# A minibinder against *Aliidongia* flagellin

The surface this binder covers is formed by two helices and the short loop between them, a strip of nonpolar side chains bordered by lysine and arginine. It belongs to flagellin from *Aliidongia* sp., possibly represented here by a single domain. All structures and outcomes below are model predictions, untested by experiment.

Target: MSAITLTSTQTATLQSLSSASALFTTTQNELNTGKKVNSASDDAVAFFRSKSLYDRSSQLLTRKANVDQSIQSVQSALDATSAVDGLLKQLKGVLEGARGATVSSRVSATVQFKNIAKQLAQLVK

Starting binder: DEVFNELLEKAESGSISPVDGMYELIDATEEELVEAIENDDNDEYDETMSEGIKTLAKLAALAL

Structure prediction before any mutation:
Amino acid sequence: MSAITLTSTQTATLQSLSSASALFTTTQNELNTGKKVNSASDDAVAFFRSKSLYDRSSQLLTRKANVDQSIQSVQSALDATSAVDGLLKQLKGVLEGARGATVSSRVSATVQFKNIAKQLAQLVK
Amino acid sequence: DEVFNELLEKAESGSISPVDGMYELIDATEEELVEAIENDDNDEYDETMSEGIKTLAKLAALAL
């Protein structure tokens, strides 16, 4: 079930990426064929310049995506770390509230521990 | 105590995911806390809660 869903999403993403790549290729061909070039040397320079720009653009897009992914990973880790610290401070408060406490307070603290610990597990999932 | 350490070692070695270890830790800790309440053993309750929180923090750090 989930594999079929992921495959459909991955296929759509790959088709969009393939379509963008095909558009770039088509644009390069139009530049090469639609020009009125009168010198073989000028044709070669124009071809290599166009290919160099395409290759550099593709490398920059890949590097940008990698940087964006790394920034998101760092931001998510920073957000998760801050929330984890808050939940652990709450757990410390539950422990301190249970010390020297009645049976009723310890039962309440046990319930609070369970709830906060589950929130922590969901947060880091 | 031995259960807590076993869960942590399994998560550190990769035998279980840290999140799965956290859920198992929660259940084990609750069981021991309830037993400590039934025995009216405040020292065991405090120790169990403290060890449970410490182990939970270690598992959460592994999950991050």

The 64-residue binder meets the target mainly through its second and third helices. Mutations are always in the binder, and each design is compared with the reference, the best design up to that point.

## Design 1: L64G

L64G probably makes a worse binder. The terminal leucine rests against target V84 and V124, and with glycine no reliable bound structure emerges. The leucine likely helps secure this end of the interface.

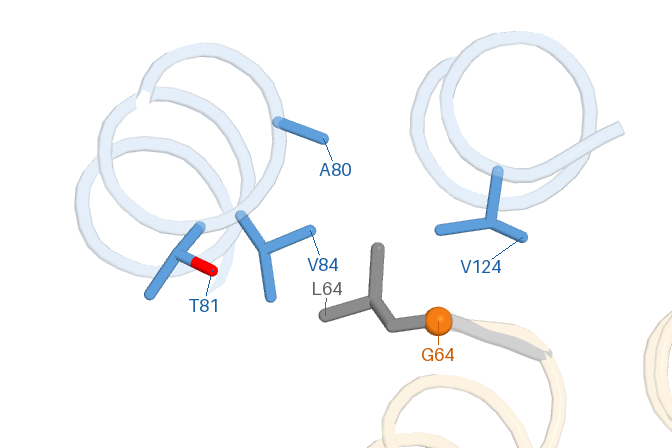
L64G overlaid on the reference pose near target V84 and V124, with the old side chain gray, the new residue orange and target residues blue. In every panel, a dashed line is a polar contact in that particular model; a bond that most other predictions lack is treated as absent in the text.

## Design 2: D46Q

The prediction places D46Q above the reference. The helix 3 aspartate only grazes target L95 and R99, whereas glutamine lies against R99 and hydrogen-bonds to the backbone of A98. An uncharged polar group may suit this helix end better than a carboxylate. D46Q becomes the reference.

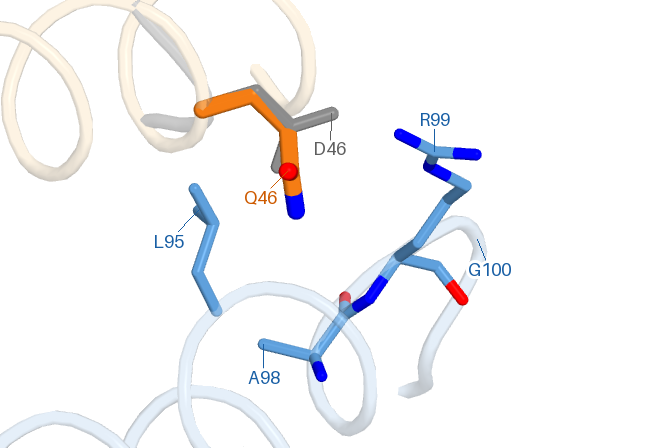
D46Q beside target L95, A98 and R99.

## Design 3: M22L and Y45L

Next to the reference, the M22L/Y45L variant is predicted to bind far worse, and its placement is uncertain. Binder M22 normally nestles against target L120, A121 and V124, while Y45 hydrogen-bonds to the R106 and T110 backbones and the T110 side chain. Leucine branches where methionine is slender and lacks tyrosine's hydroxyl, so either change could be responsible.

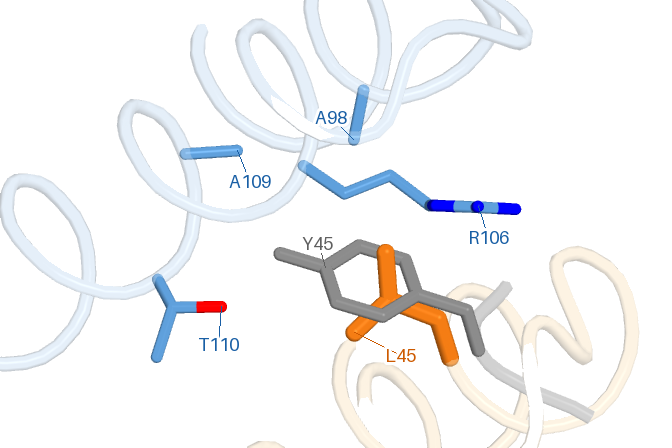
Y45L near target R106, A109 and T110.

## Design 4: L33A and A60I

L33A with A60I is probably a worse binder. In helix 2, alanine keeps little of leucine's contact with target T110. In helix 3, isoleucine adds target V84 to its L120 contact, but binder M49, L56 and A57 lose contacts with A109, L120 and L88, respectively. The extra bulk may lift the helix, though the shortened side chain could matter as much.

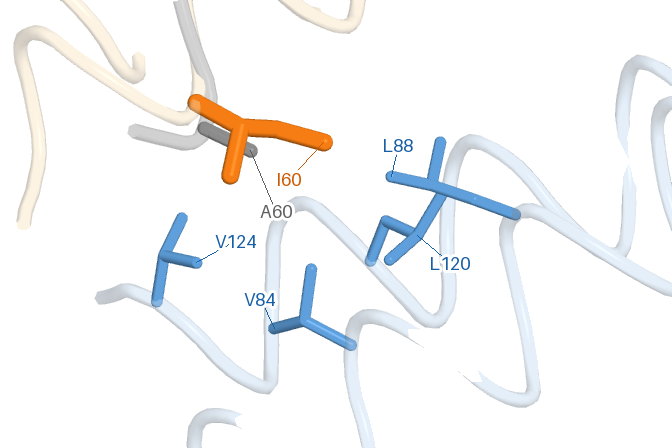
A60I among target V84, L88 and L120.

## Design 5: A63Q

A63Q is computed to be about level with the reference and is not kept. Glutamine touches target V124 as alanine does, near the end of helix 3. Binder V19, N42 and A60 each lose a contact, apparently at little net cost.

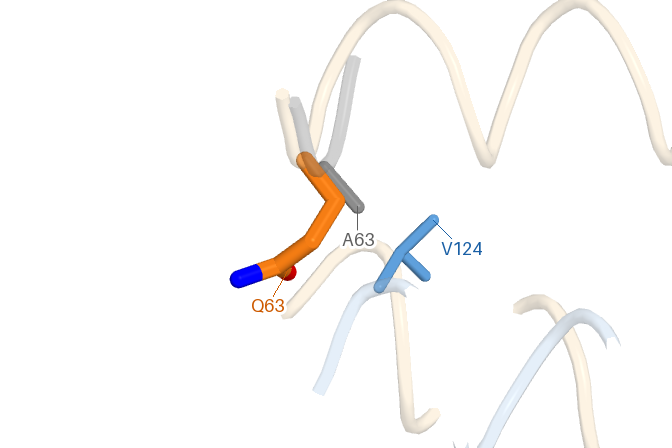
A63Q beside target V124.

## Design 6: Y45W and L64M

The Y45W/L64M variant is expected to bind less well than the reference. Tryptophan contacts target A98, R106 and A109 and still hydrogen-bonds to T110, but drops tyrosine's backbone bonds. Methionine keeps target V84 and V124 and adds A80 and T81. Binder Q46 also loses its bond to A98, and V19 leaves V124. Broader packing may not repay the lost hydrogen bonds, although neither mutation is isolated.

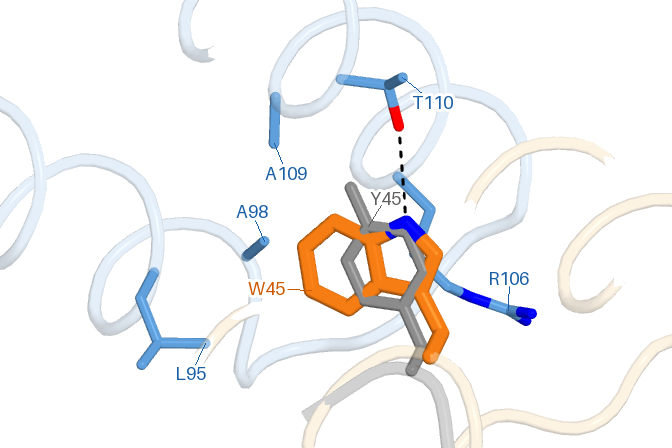
Y45W near target A98, R106, A109 and T110.

## Design 7: N42Y and A63Y

N42Y with A63Y is probably a far worse binder, and it has no dependable pose. Binder N42 hydrogen-bonds to target R106 in the reference, and A63 touches V124 at the other end of helix 3. A bulky ring could crowd either site.

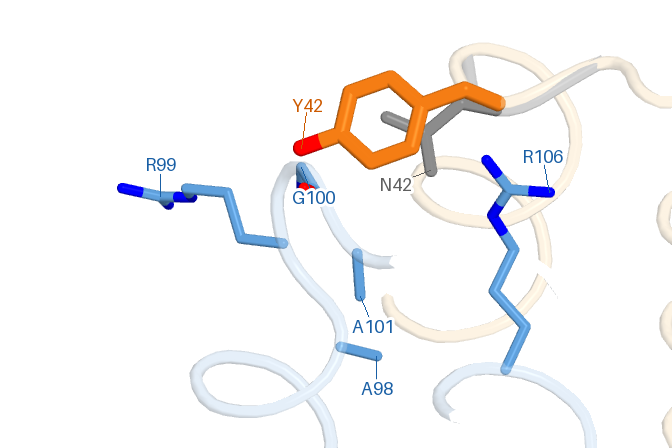
N42Y overlaid on the reference pose near target G100, A101 and R106.

## Design 8: I37T and A63W

Modelling puts I37T with A63W far below the reference, with no settled binding mode. Threonine shrinks and adds polarity to the helix 2 side chain that lies on target R106 and V107, while tryptophan brings another ring toward V124. Both aromatic variants at 63 fare poorly, but each carries a second mutation.

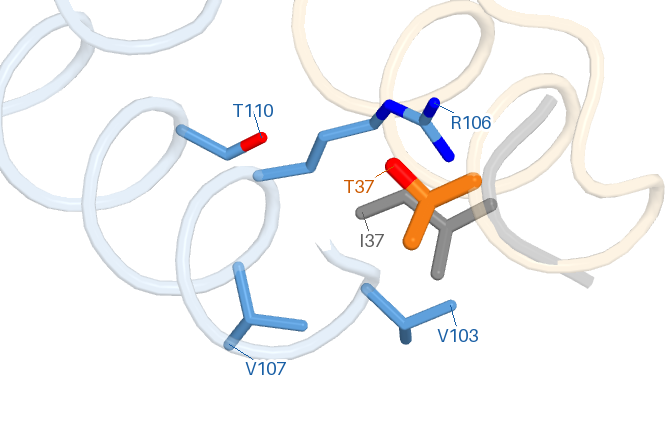
I37T near target R106 and V107.

## Design 9: M22Y

Compared with the reference, M22Y is predicted to bind far more weakly. The complex becomes too uncertain to assign contacts. Together with the earlier leucine variant, this suggests that the recess formed by target L120, A121 and V124 suits a flexible, unbranched side chain.

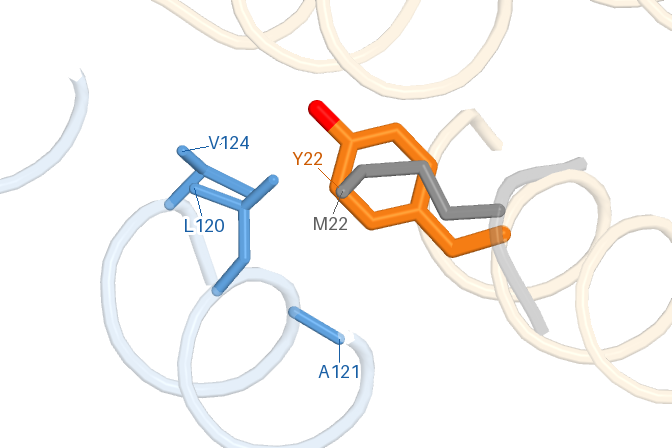
M22Y near target L120, A121 and V124.

## Design 10: D40Q and Q46T

D40Q with Q46T is probably a neutral change, and the reference stays. Binder loop residue 40 gives up its salt bridge with target R106. Threonine at 46 still touches R99 but loses the bond to the A98 backbone. Neither polar link seems essential, unless the mutations offset each other.

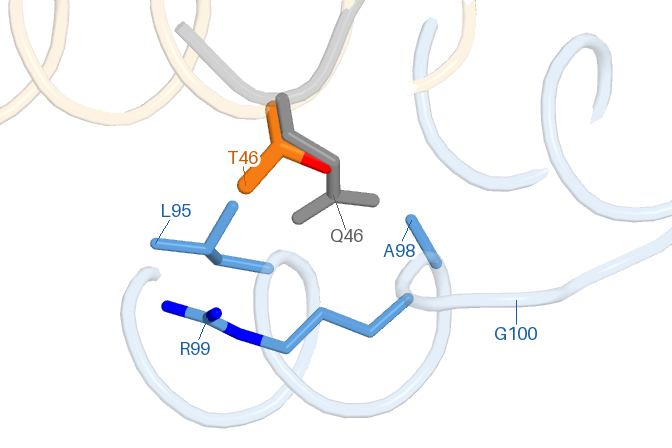
Q46T beside target A98 and R99.

## Design 11: I26D

I26D falls far below the reference in the prediction. Isoleucine in helix 2 covers target A117 and lies along K114 and K118. Aspartate keeps A117, loses K118 and forms a salt bridge with K114, as does binder D27, while L64 gains target T81. The new charge pairs likely cannot offset lost nonpolar packing and the cost of partly burying a carboxylate.

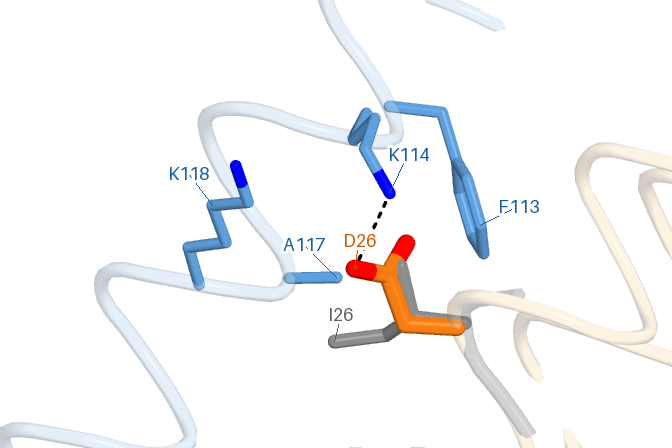
I26D among target K114, A117 and K118.

## Design 12: E30Y and A57F

The E30Y/A57F variant is expected to bind far worse than the reference. Tyrosine rests on target T110 and K114 but forfeits the K114 salt bridge. Phenylalanine reaches beyond target L88 to V84, L91 and L120, while binder I53 loses L95 and L64 loses V84. The ring may wedge helix 3 away, though the lost charge could also explain the result.

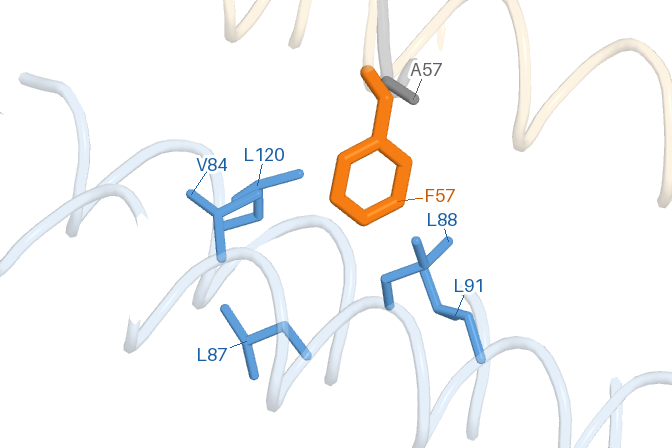
A57F among target V84, L88, L91 and L120.

## Design 13: A63V

A63V probably weakens binding. Valine still touches target V124, but binder V19 loses V124 and A60 loses L120. The tolerated glutamine sheds those contacts too, so they do not explain the difference. Valine's branching close to the backbone may fit this helix poorly.

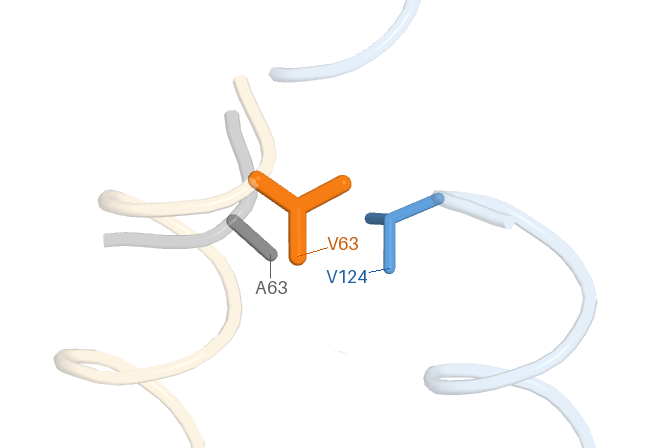
A63V beside target V124.

## Design 14: N42Q and L56M

The model ranks N42Q with L56M above the reference. The longer amide at 42 leaves target R106 and hydrogen-bonds to the loop backbone at G100 and A101, resting on G100. Methionine only brushes target A117 and L120, where leucine sat firmly. Binder Y45 gains contact with A98, and Q46 moves its backbone bond from A98 to L95. The loop bonds are a plausible source of the gain, but neither mutation is tried alone. Both enter the reference alongside D46Q.

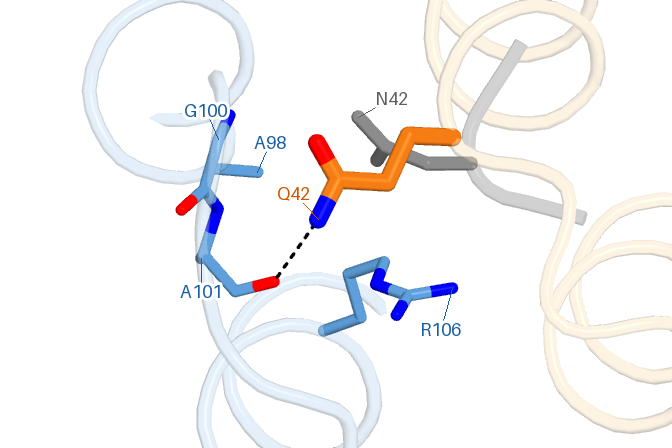
N42Q near target G100, A101 and R106.

## Design 15: Y23N

Y23N is predicted to bind about as well as the reference, which is retained. Asparagine keeps little of tyrosine's contact with target A121, while binder L33 gains F113. The ring at this helix 2 position appears dispensable.

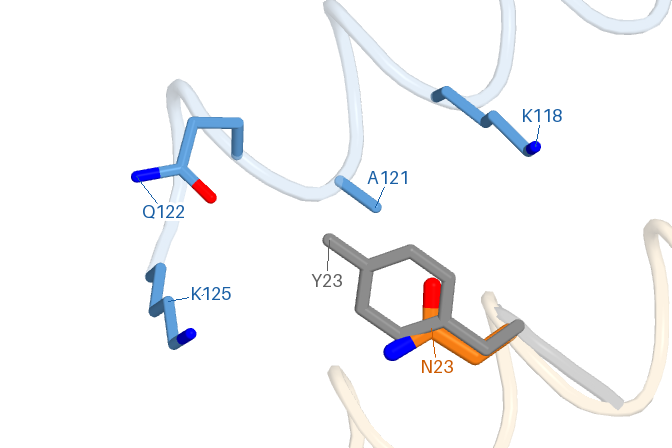
Y23N near target A121 and Q122.

## Design 16: Q46D

Q46D, a return to the starting residue, probably makes a worse binder. Aspartate loses the bond to the target L95 backbone and scarcely reaches R99. Binder Q42, M49 and I53 also lose contact with G100, V94 and L95, respectively. Since the threonine variant holds level without a backbone bond, avoiding the carboxylate may matter more than making that bond.

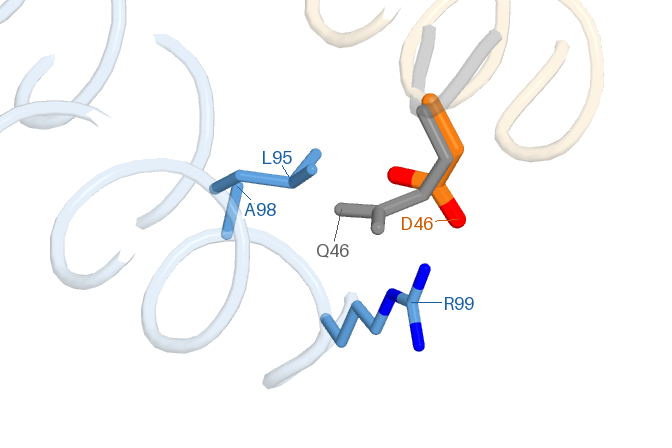
Q46D beside target L95, A98 and R99.

## What this target favors

The best design is design 14, carrying N42Q, D46Q and L56M. It is predicted to bind far better than the starting binder, with a confidently modelled interface.

Final binder: DEVFNELLEKAESGSISPVDGMYELIDATEEELVEAIENDDQDEYQETMSEGIKTMAKLAALAL

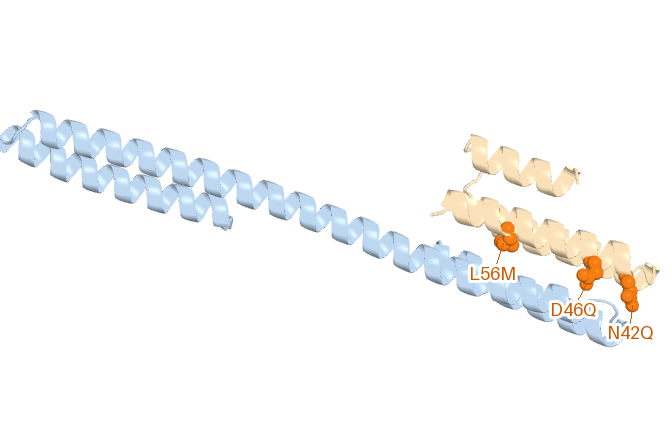
The final complex, with the target pale blue, the binder pale orange and side chains changed from the start as orange spheres.

The predictions favor a closely fitted nonpolar core: slender M22 against target L120, A121 and V124, hydrophobic I26 between K114 and K118, and L64 over V84 and V124. Binder M49 and I53 cover target L95 and F113, though neither is varied.

Near the target loop, they favor uncharged polar groups, with glutamine at binder positions 42 and 46 and tyrosine at 45 all reaching the target backbone. Binder Y23 and D40 look more open to change. The support for keeping E30, L33, I37, Y45 and the small alanines at 57 and 60 comes only from paired mutations.

The predictions disfavor aspartate at binder positions 26 and 46, tyrosine at 22, glycine at 64 and valine at 63. Added bulk at 57, 60 or 63 also deserves caution, since a side chain that touches more of the target can leave its neighbors touching less.